The target is a putative secreted protein from Kutzneria.

Target sequence: MAALVALITCGLLSPTGAAASATPGQATAPPAGTTYTARDFRSQLPPLPFTLGGVGVANANLFNAANQRVGNLYQQCTVVETNRNRTTLLCSIYLRLRDGDIATQEVADSSLLTPGPTTVATTGAIIGGTGDNYRNLRGDVAISSSVAGSLTLVLNPV

Starting minibinder: MNEEELLDEAVKRVGEYTKKNPIKTYKELKEYLEKLIEELKAEGEDVEIAKKVAEGILNQARPFQ

This is the structural model for those sequences.
């Protein structure tokens, strides 16, 4: 009698709630320096010549530092400034990974008459993501392109 | 032409060309600009200035390469 009641009580008090609540939080943010490479772009430019409000889009395969395919990159950029000296794109990038999505926003400038280095680099903002892994992710993303058809993203979470 | 004048001319030609011949991709833009450099060279323009101007136009599309 007492042993049976104790087992039932222990079983029901076995923490269904505690087990359910044991891991509801976000996993640890990716380490600073976590690197992805996007390749195999399929894209459509904003209408040419670039004018204010034009929109371009892209998608690509996404690879980790070990050169394993881990998901997709999706990108949308809007022409937000254009003049003889500069074109400015405001871009949103989504890194779709198997364990959630990471969202970024960044500005890409190009100087039309004062060319800089052939490698373009910008710093964007990690503005969050999806799921337990990324919903609260914040920080910087360093975005660069050193070769045609390739984009490198380096996460620096806070 | 100087860089500014040649840039204005190149942008104009891109705009006129795309009215009839859509350029949708980075590769298509690059291919057209390579042809434009040769056309400008044949018209007597400084080829190094034409290349620089074409590179400037191409660079605004780098997020889509």
């Amino acid at each position: 009698m007492a042993a049976l009641v104790a087992l039932i009580t222990c079983g029901l008090l076995s923490p269904t709630g505690a087990a359910a609540s044991a891991t509801p939080g976000q996993a640890t943010a990716p380490p600073a320096g976590t690197t992805y490479t996007a390749r195999d772009f399929r894209s459509q430019l904003p209408p040419l010549p670039f004018t204010l409000g034009g929109v371009g889009v892209a998608n690509a395969n996404l690879f980790n530092a070990a050169n394993q395919r881990v998901g997709n990159l999706y990108q949308q950029c809007t022409v937000v400034e254009t003049n003889r000296n500069r074109t400015t794109l405001l871009c949103s990038i989504y890194l779709r990974l198997r364990d959630g999505d990471i969202a970024t926003q960044e500005v890409a400038d190009s100087s039309l008459l004062t060319p800089g280095p052939t490698t373009v680099a910008t710093t964007g903002a990690i503005i969050g993501g999806t799921g337990d892994n990324y919903r609260n992710l914040r920080g910087d993303v360093a975005i660069s392109s050193s070769v045609a058809g390739s984009l490198t993203l380096v996460l620096n979470p806070v | 032409m100087n860089e500014e004048e040649l840039l204005d001319e190149a942008v104009k030609r891109v705009g006129e060309y795309t009215k009839k011949n859509p350029i949708k991709t980075y590769k298509e833009l690059k291919e057209y600009l390579e042809k434009l450099i040769e056309e400008l060279k044949a018209e007597g323009e400084d080829v190094e200035i034409a290349k620089k101007v074409a590179e400037g136009i191409l660079n605004q599309a780098r997020p889509f390469q």

Every structure and binding outcome here is predicted by computation rather than measured.

Problem: The starting design is the first template, the running best on which each swap is made. Its G56, in helix 3, only grazes target L112. Is predicted binding gained or reduced with G56W?

Solution: Reduced, by a large margin. W56 reaches target P115 and binder F64 picks up target L89, but binder L7 loses target L113. The bulky ring may leave the helices too little room to settle against the target.

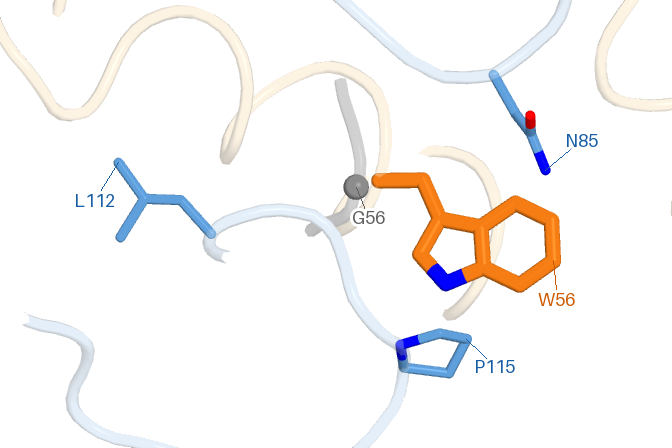
G56W with target N85, L112 and P115, with the old side chain gray, the new one orange and target residues blue. In every panel, a dashed line is a polar contact in that particular model; the text follows the consensus of the predictions, so the two can differ.

Problem: Binder E55, also in helix 3, has no lasting contact with the target. Is predicted binding impaired by E55D?

Solution: No, it's preserved, and the template stays. D55 makes no lasting contact either, so shortening the acid apparently changes little.

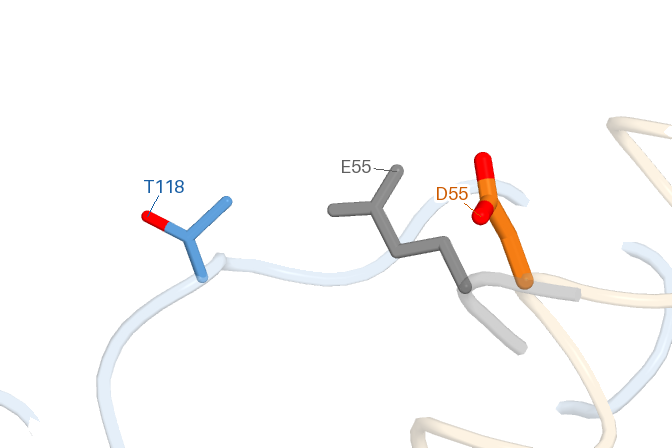
E55D with target T118.

Problem: The template still has E55, making no consistent target contact. What's the predicted binding verdict on E55Q?

Solution: Favorable: stronger binding is expected, and E55Q joins the template. Q55 rests against target P115. Glutamine keeps glutamate's reach without its charge, which probably makes it easier to lay against a proline ring than either acid.

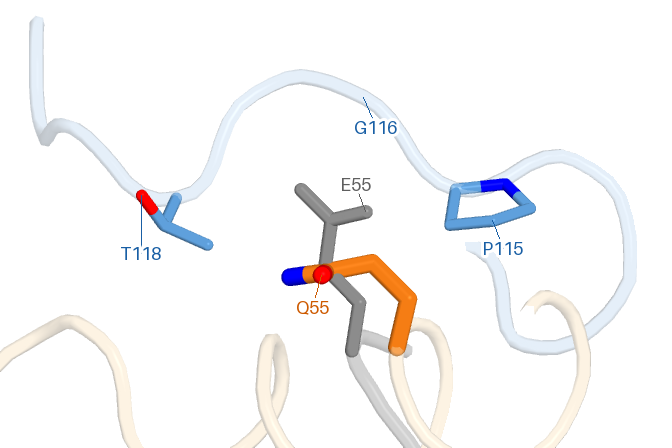
E55Q with target P115, G116 and T118.

Problem: Binder L29, in helix 2, sits against target L45 and L48. Were the binder to carry L29Y, how would it be expected to fare?

Solution: Likely far worse than the template. Y29 still meets both leucines, but binder T18 loses its hydrogen bond to the target L48 backbone, while binder A61 and F64 lose target L45 and V57, respectively. The larger ring probably pries apart a snug nonpolar cluster.

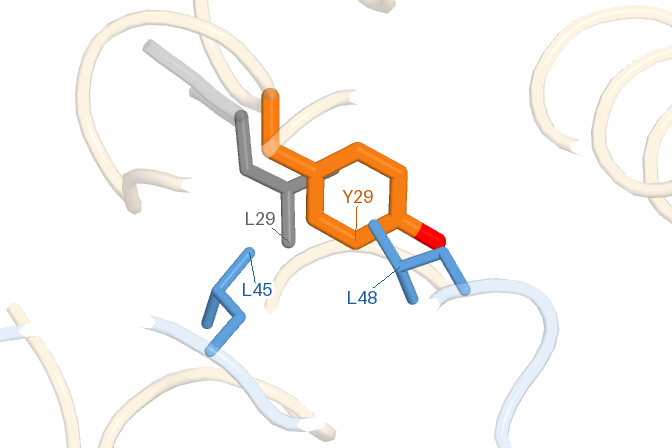
L29Y with target L45 and L48.

Problem: Binder K24, in the loop after helix 1, forms a backbone-to-backbone hydrogen bond with target L45. Does K24T compromise predicted recognition of the target?

Solution: No, recognition is essentially unaffected, and K24 stays. T24 keeps that bond and touches target Q44. A main-chain bond needs no particular side chain, which likely explains the tolerance.

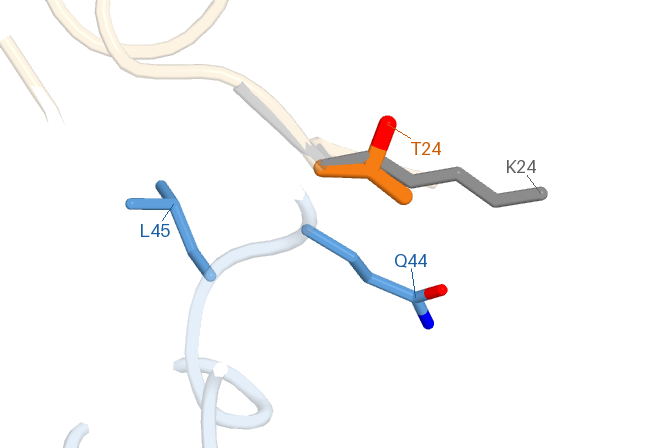
K24T with target Q44 and L45.

Problem: Binder E4, in helix 1, lies against target R84 and forms a salt bridge with it. Where does the E4D variant stand in predicted binding?

Solution: Far behind the template. D4 keeps the salt bridge and adds a hydrogen bond from its backbone to R84. Binder E3 gains target L113, while binder Q55 loses target P115. Holding the arginine with a shorter acid may shift the binder, though the contacts hardly explain so large a drop.

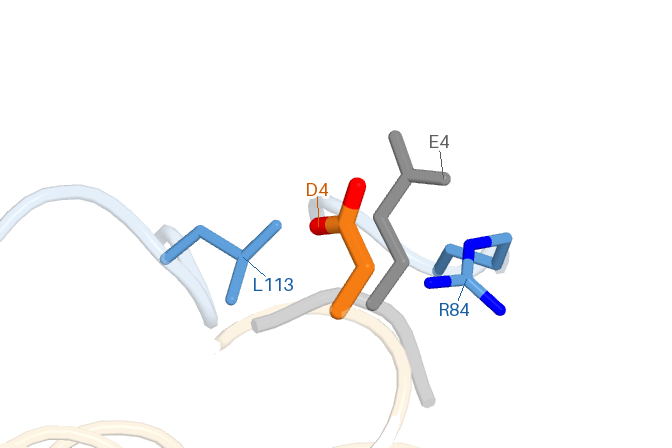
E4D with target R84 and L113.

Problem: Binder Y26, in helix 2, just brushes target L45 and T118. Is predicted binding gained or reduced with Y26M?

Solution: Neither; it's about unchanged, and Y26 stays. M26 settles against L45. Other contacts reshuffle: binder F64 gains target L89, for example, while binder V14 loses target L48 and binder Q55 loses target P115. Methionine seems an adequate substitute for the ring's nonpolar bulk.

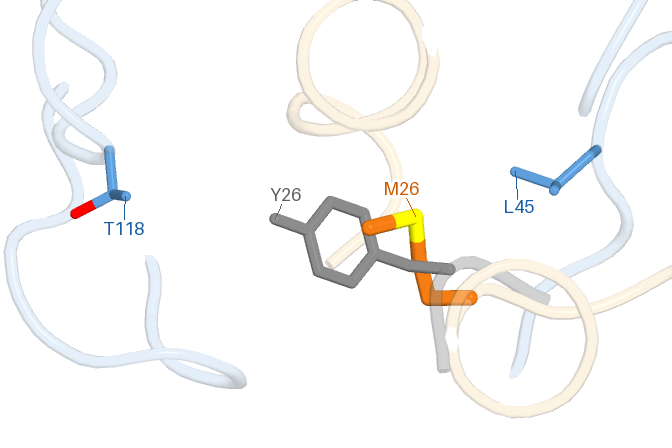
Y26M with target L45 and T118.

Problem: Binder I23, in the loop after helix 1, nestles against target L48. Is predicted binding impaired by I23R?

Solution: Yes, severely. R23 meets target Q44 instead of L48, and binder Q55 loses target P115. A long, charged side chain is probably a poor cover for the leucine.

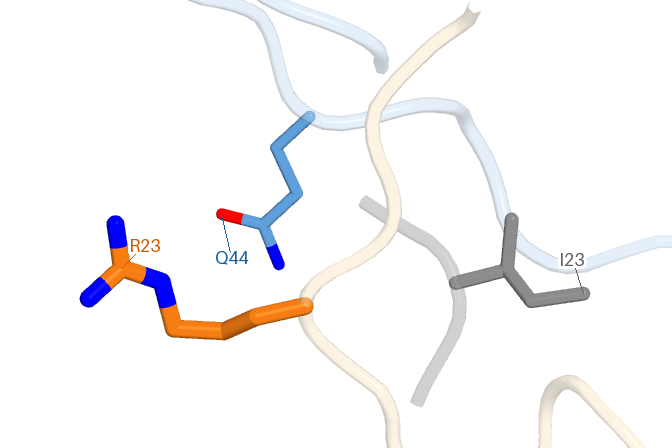
I23R with target Q44, the old binder laid onto the new pose.

Problem: Binder P63, in the C-terminal loop, touches target L89 and hydrogen-bonds through its backbone to target Q75. What's the predicted binding verdict on P63M?

Solution: Favorable: stronger binding is expected, and the template now carries E55Q/P63M. M63 keeps the Q75 bond and reaches target C91, A108 and V120. Binder Q55 and N59 gain hydrogen bonds to the backbones of target G116 and P117, respectively, and binder F64 gains target A58. The long, flexible side chain likely fills a nonpolar hollow that proline cannot reach.

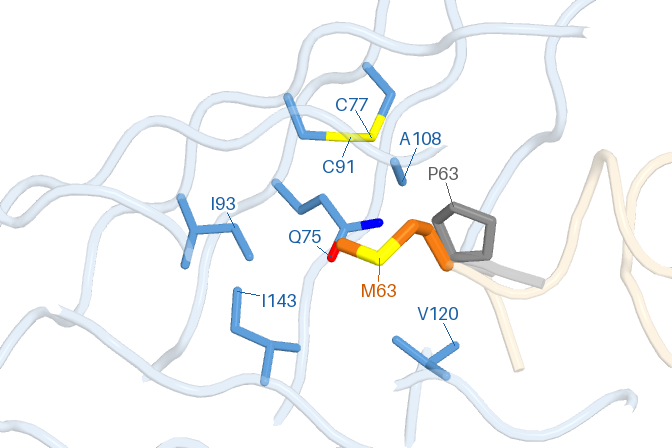
P63M with target Q75, C91, A108, V120 and nearby residues.

Problem: Binder A61, at the end of helix 3, touches target L45. Were the binder to carry A61M, how would it be expected to fare?

Solution: Likely much worse than the template. M61 meets target P46 and F50 as well as L45, but binder E4, V11 and M63 lose packing with target R84, P49 and V120, respectively. This spot seems too tight for methionine, whose added contacts come at the expense of the wider fit.

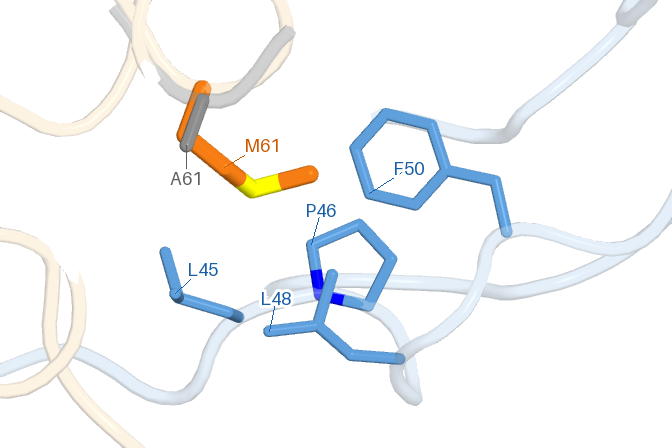
A61M with target L45, P46, L48 and F50.

Problem: Binder E3, near the start of helix 1, only skims target L113. Does E3R compromise predicted recognition?

Solution: No, recognition holds about steady, and E3 stays. R3 is just as marginal a contact. Binder V11 loses target P49, and binder E4 loses target R84, salt bridge included, which suggests that this bridge is dispensable.

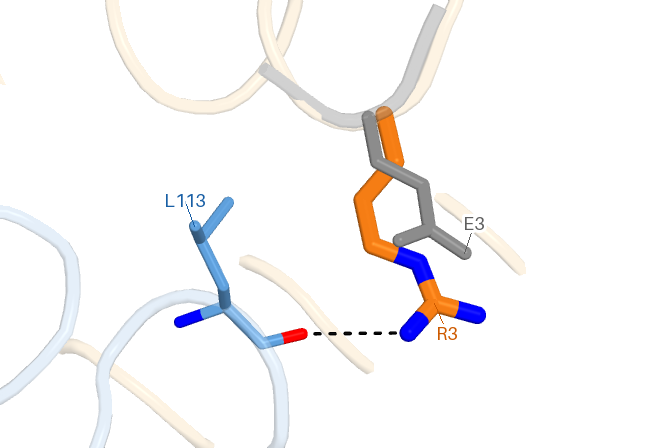
E3R with target L113.

Problem: The template's I23 lies against target L48. Where does the I23V variant stand in predicted binding?

Solution: Level with the template, which keeps I23. V23 retains the L48 contact. Set beside the arginine result, this suggests that nonpolar character matters more here than exact size.

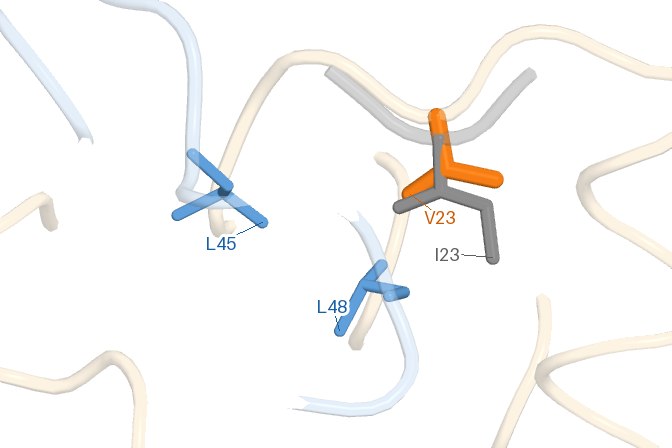
I23V with target L45 and L48.

Problem: The template's Y26 makes only glancing contact with target L45 and T118. Is predicted binding gained or reduced with Y26E?

Solution: Greatly reduced. E26 still grazes L45, and binder Q65 gains target F41 and G149. However, binder Q55 loses target P115, and both it and binder N59 lose hydrogen bonds to the target G116 backbone. Since methionine is tolerated, nonpolar bulk here may support the neighboring interface in a way an acid cannot.

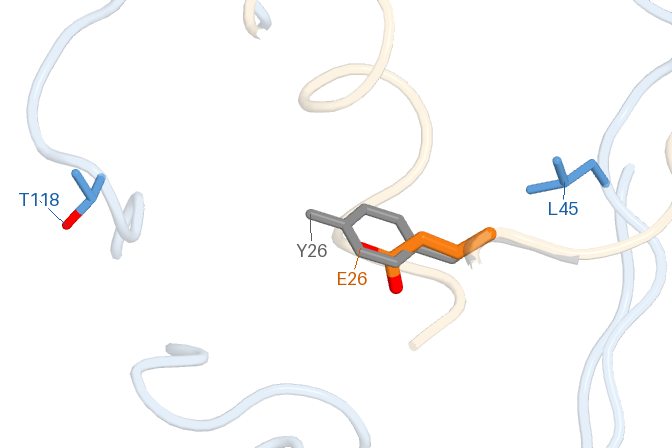
Y26E with target L45 and T118.

Problem: Q65, the binder's C-terminal residue, hydrogen-bonds to the backbone of target T118. Is predicted binding impaired by Q65L?

Solution: Yes, heavily. L65 lies against target G149 and S150 instead. Binder Q55 and N59 lose their bonds to the target G116 backbone, and binder E4 loses target L113. Leucine's side chain cannot hydrogen-bond, so the swap may undo a polar network along this target loop.

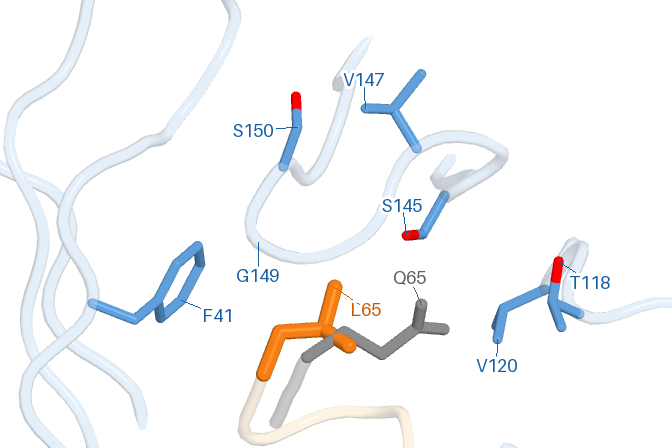
Q65L with target T118, G149, S150 and nearby residues.

Problem: The template's E3 lies at the fringe of target L113. What's the predicted binding verdict on E3M?

Solution: Indifferent: no real change, so E3 stays. M3 makes fuller contact with L113, while binder K52 and M63 lose target P115 and V120, respectively. With acidic, basic and nonpolar residues performing alike, this position appears peripheral.

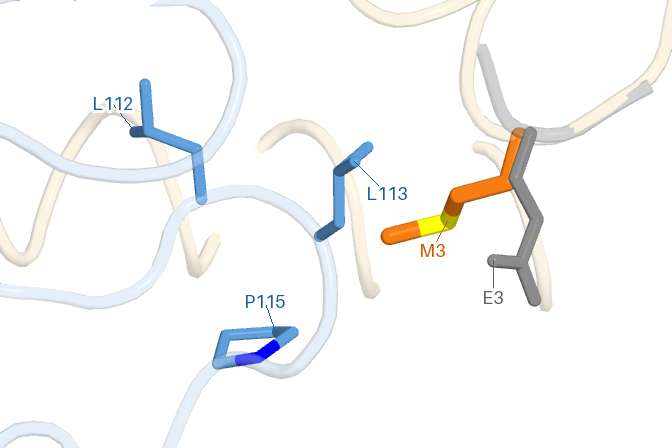
E3M with target L112, L113 and P115.

Problem: Binder E4 now touches target L113 as well as R84, with which it forms a salt bridge. Were the binder to carry E4V, how would it be expected to fare?

Solution: Likely on par with the template, which keeps E4. V4 leans on R84 without a salt bridge, and binder R62 gains a hydrogen bond to the target T119 backbone. Negative charge thus seems unnecessary here, and aspartate's earlier drop may reflect its geometry or weaker helix-forming tendency.

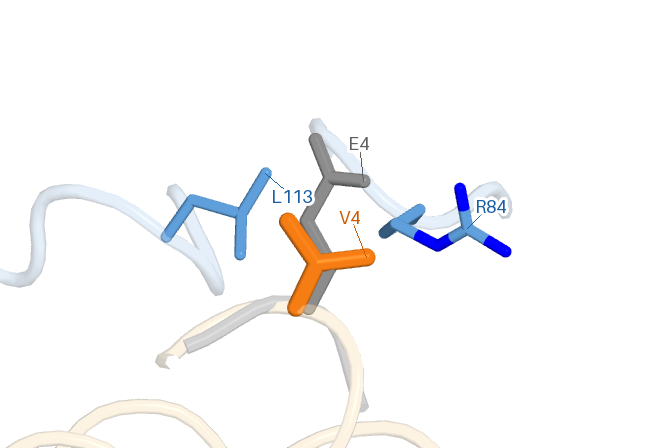
E4V with target R84 and L113.

Problem: Binder R62, in the C-terminal loop, rests on target V120 and hydrogen-bonds to the backbones of target D109 and P117. Does R62Q compromise predicted recognition?

Solution: No, recognition is much the same, and R62 stays. Q62 keeps V120 and the D109 bond, though not the P117 bond. Binder Q55 and N59 lose bonds to target G116 and P117, and binder L29 loses target L48. A long hydrogen-bond donor seems sufficient, even uncharged.

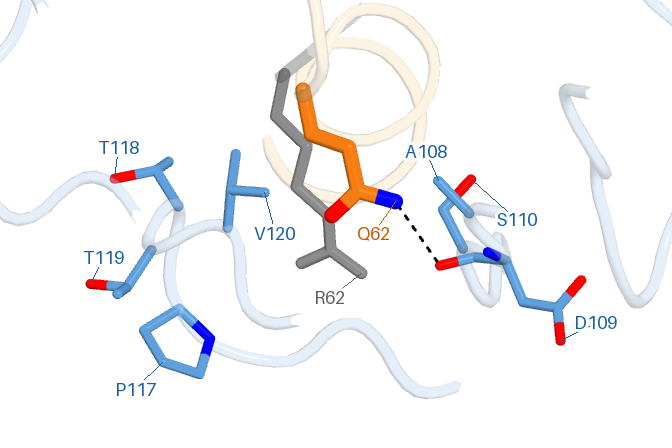
R62Q with target D109, P117, V120 and nearby residues.

Problem: Binder F64, in the same loop, is surrounded by target L45, P46, G56, V57, A58 and C77. Where does the F64Y variant stand in predicted binding?

Solution: Behind the template. Y64 keeps those neighbors and adds hydrogen bonds to the backbones of target G56 and C77, but binder E4 and L29 lose packing with target R84 and L48, respectively. The new bonds may not repay the cost of burying a hydroxyl in a close-fitting pocket.

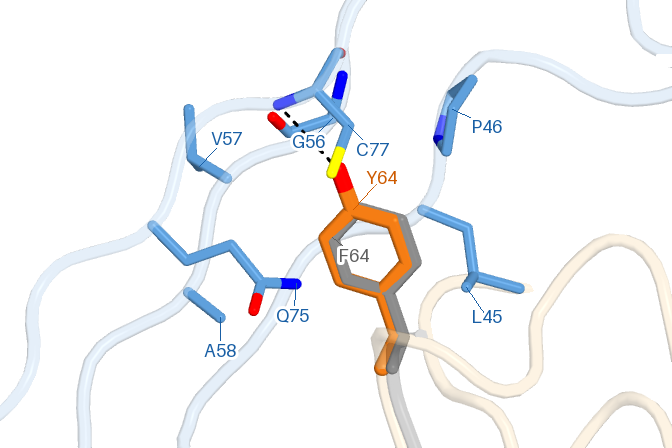
F64Y with target L45, P46, G56, C77 and nearby residues.

Problem: Binder V14, in helix 1, touches target L48. Is predicted binding gained or reduced with V14L?

Solution: Neither; it's about unchanged, and V14 stays. L14 keeps L48 and also reaches target P49. There seems to be room for the larger side chain, but little to gain from it.

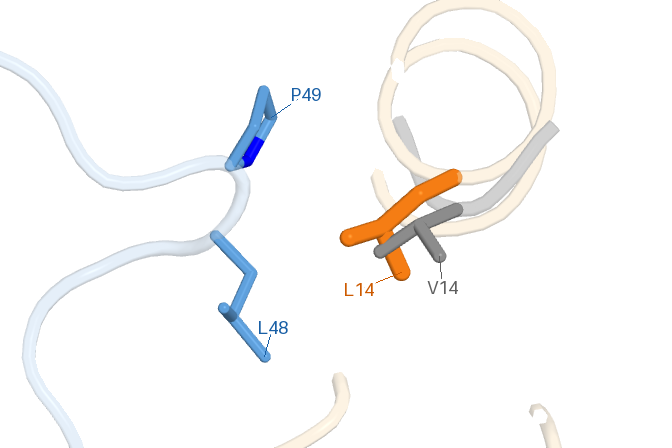
V14L with target L48 and P49.

The best design overall carries E55Q/P63M. It is predicted to bind far better than the starting design, with a confidently modelled interface.

Final sequence: MNEEELLDEAVKRVGEYTKKNPIKTYKELKEYLEKLIEELKAEGEDVEIAKKVAQGILNQARMFQ

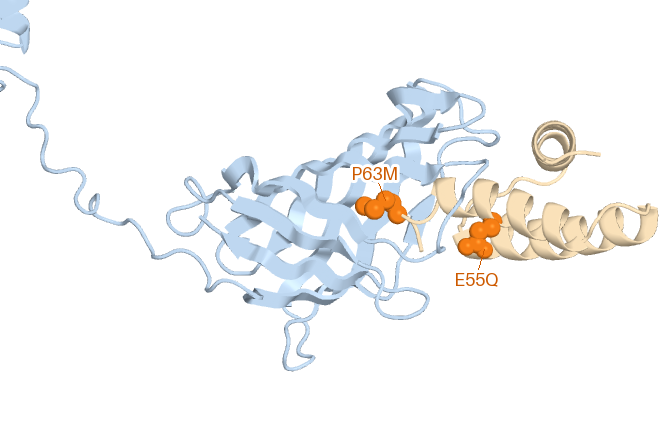
The final complex, with the target pale blue, the binder pale orange and the side chains that differ from the start as orange spheres.

Against this target, the predictions favor a C-terminal loop with well-fitted nonpolar side chains: methionine at binder position 63, reaching target C91, A108 and V120, and phenylalanine rather than tyrosine at 64. Around them, they favor hydrogen-bond donors facing the target backbone: glutamine at 55 beside target P115 and G116, arginine or glutamine at 62, and glutamine rather than leucine at 65. Binder N59 and Q60 also form hydrogen bonds in the model, but no step tests them.

Around target L45 and L48, the predictions favor modest aliphatic side chains: valine or leucine at binder position 14, isoleucine or valine at 23, leucine at 29 and alanine at 61, with tyrosine or methionine nearby at 26. Binder positions 3 and 24 tolerate the swaps tried, and 4 accepts glutamate or valine but not aspartate. The changes to avoid are added bulk at 29, 56 or 61, arginine at 23 and an acid at 26. Extra contacts at a swapped residue do not by themselves improve predicted binding, especially when the surrounding fit suffers.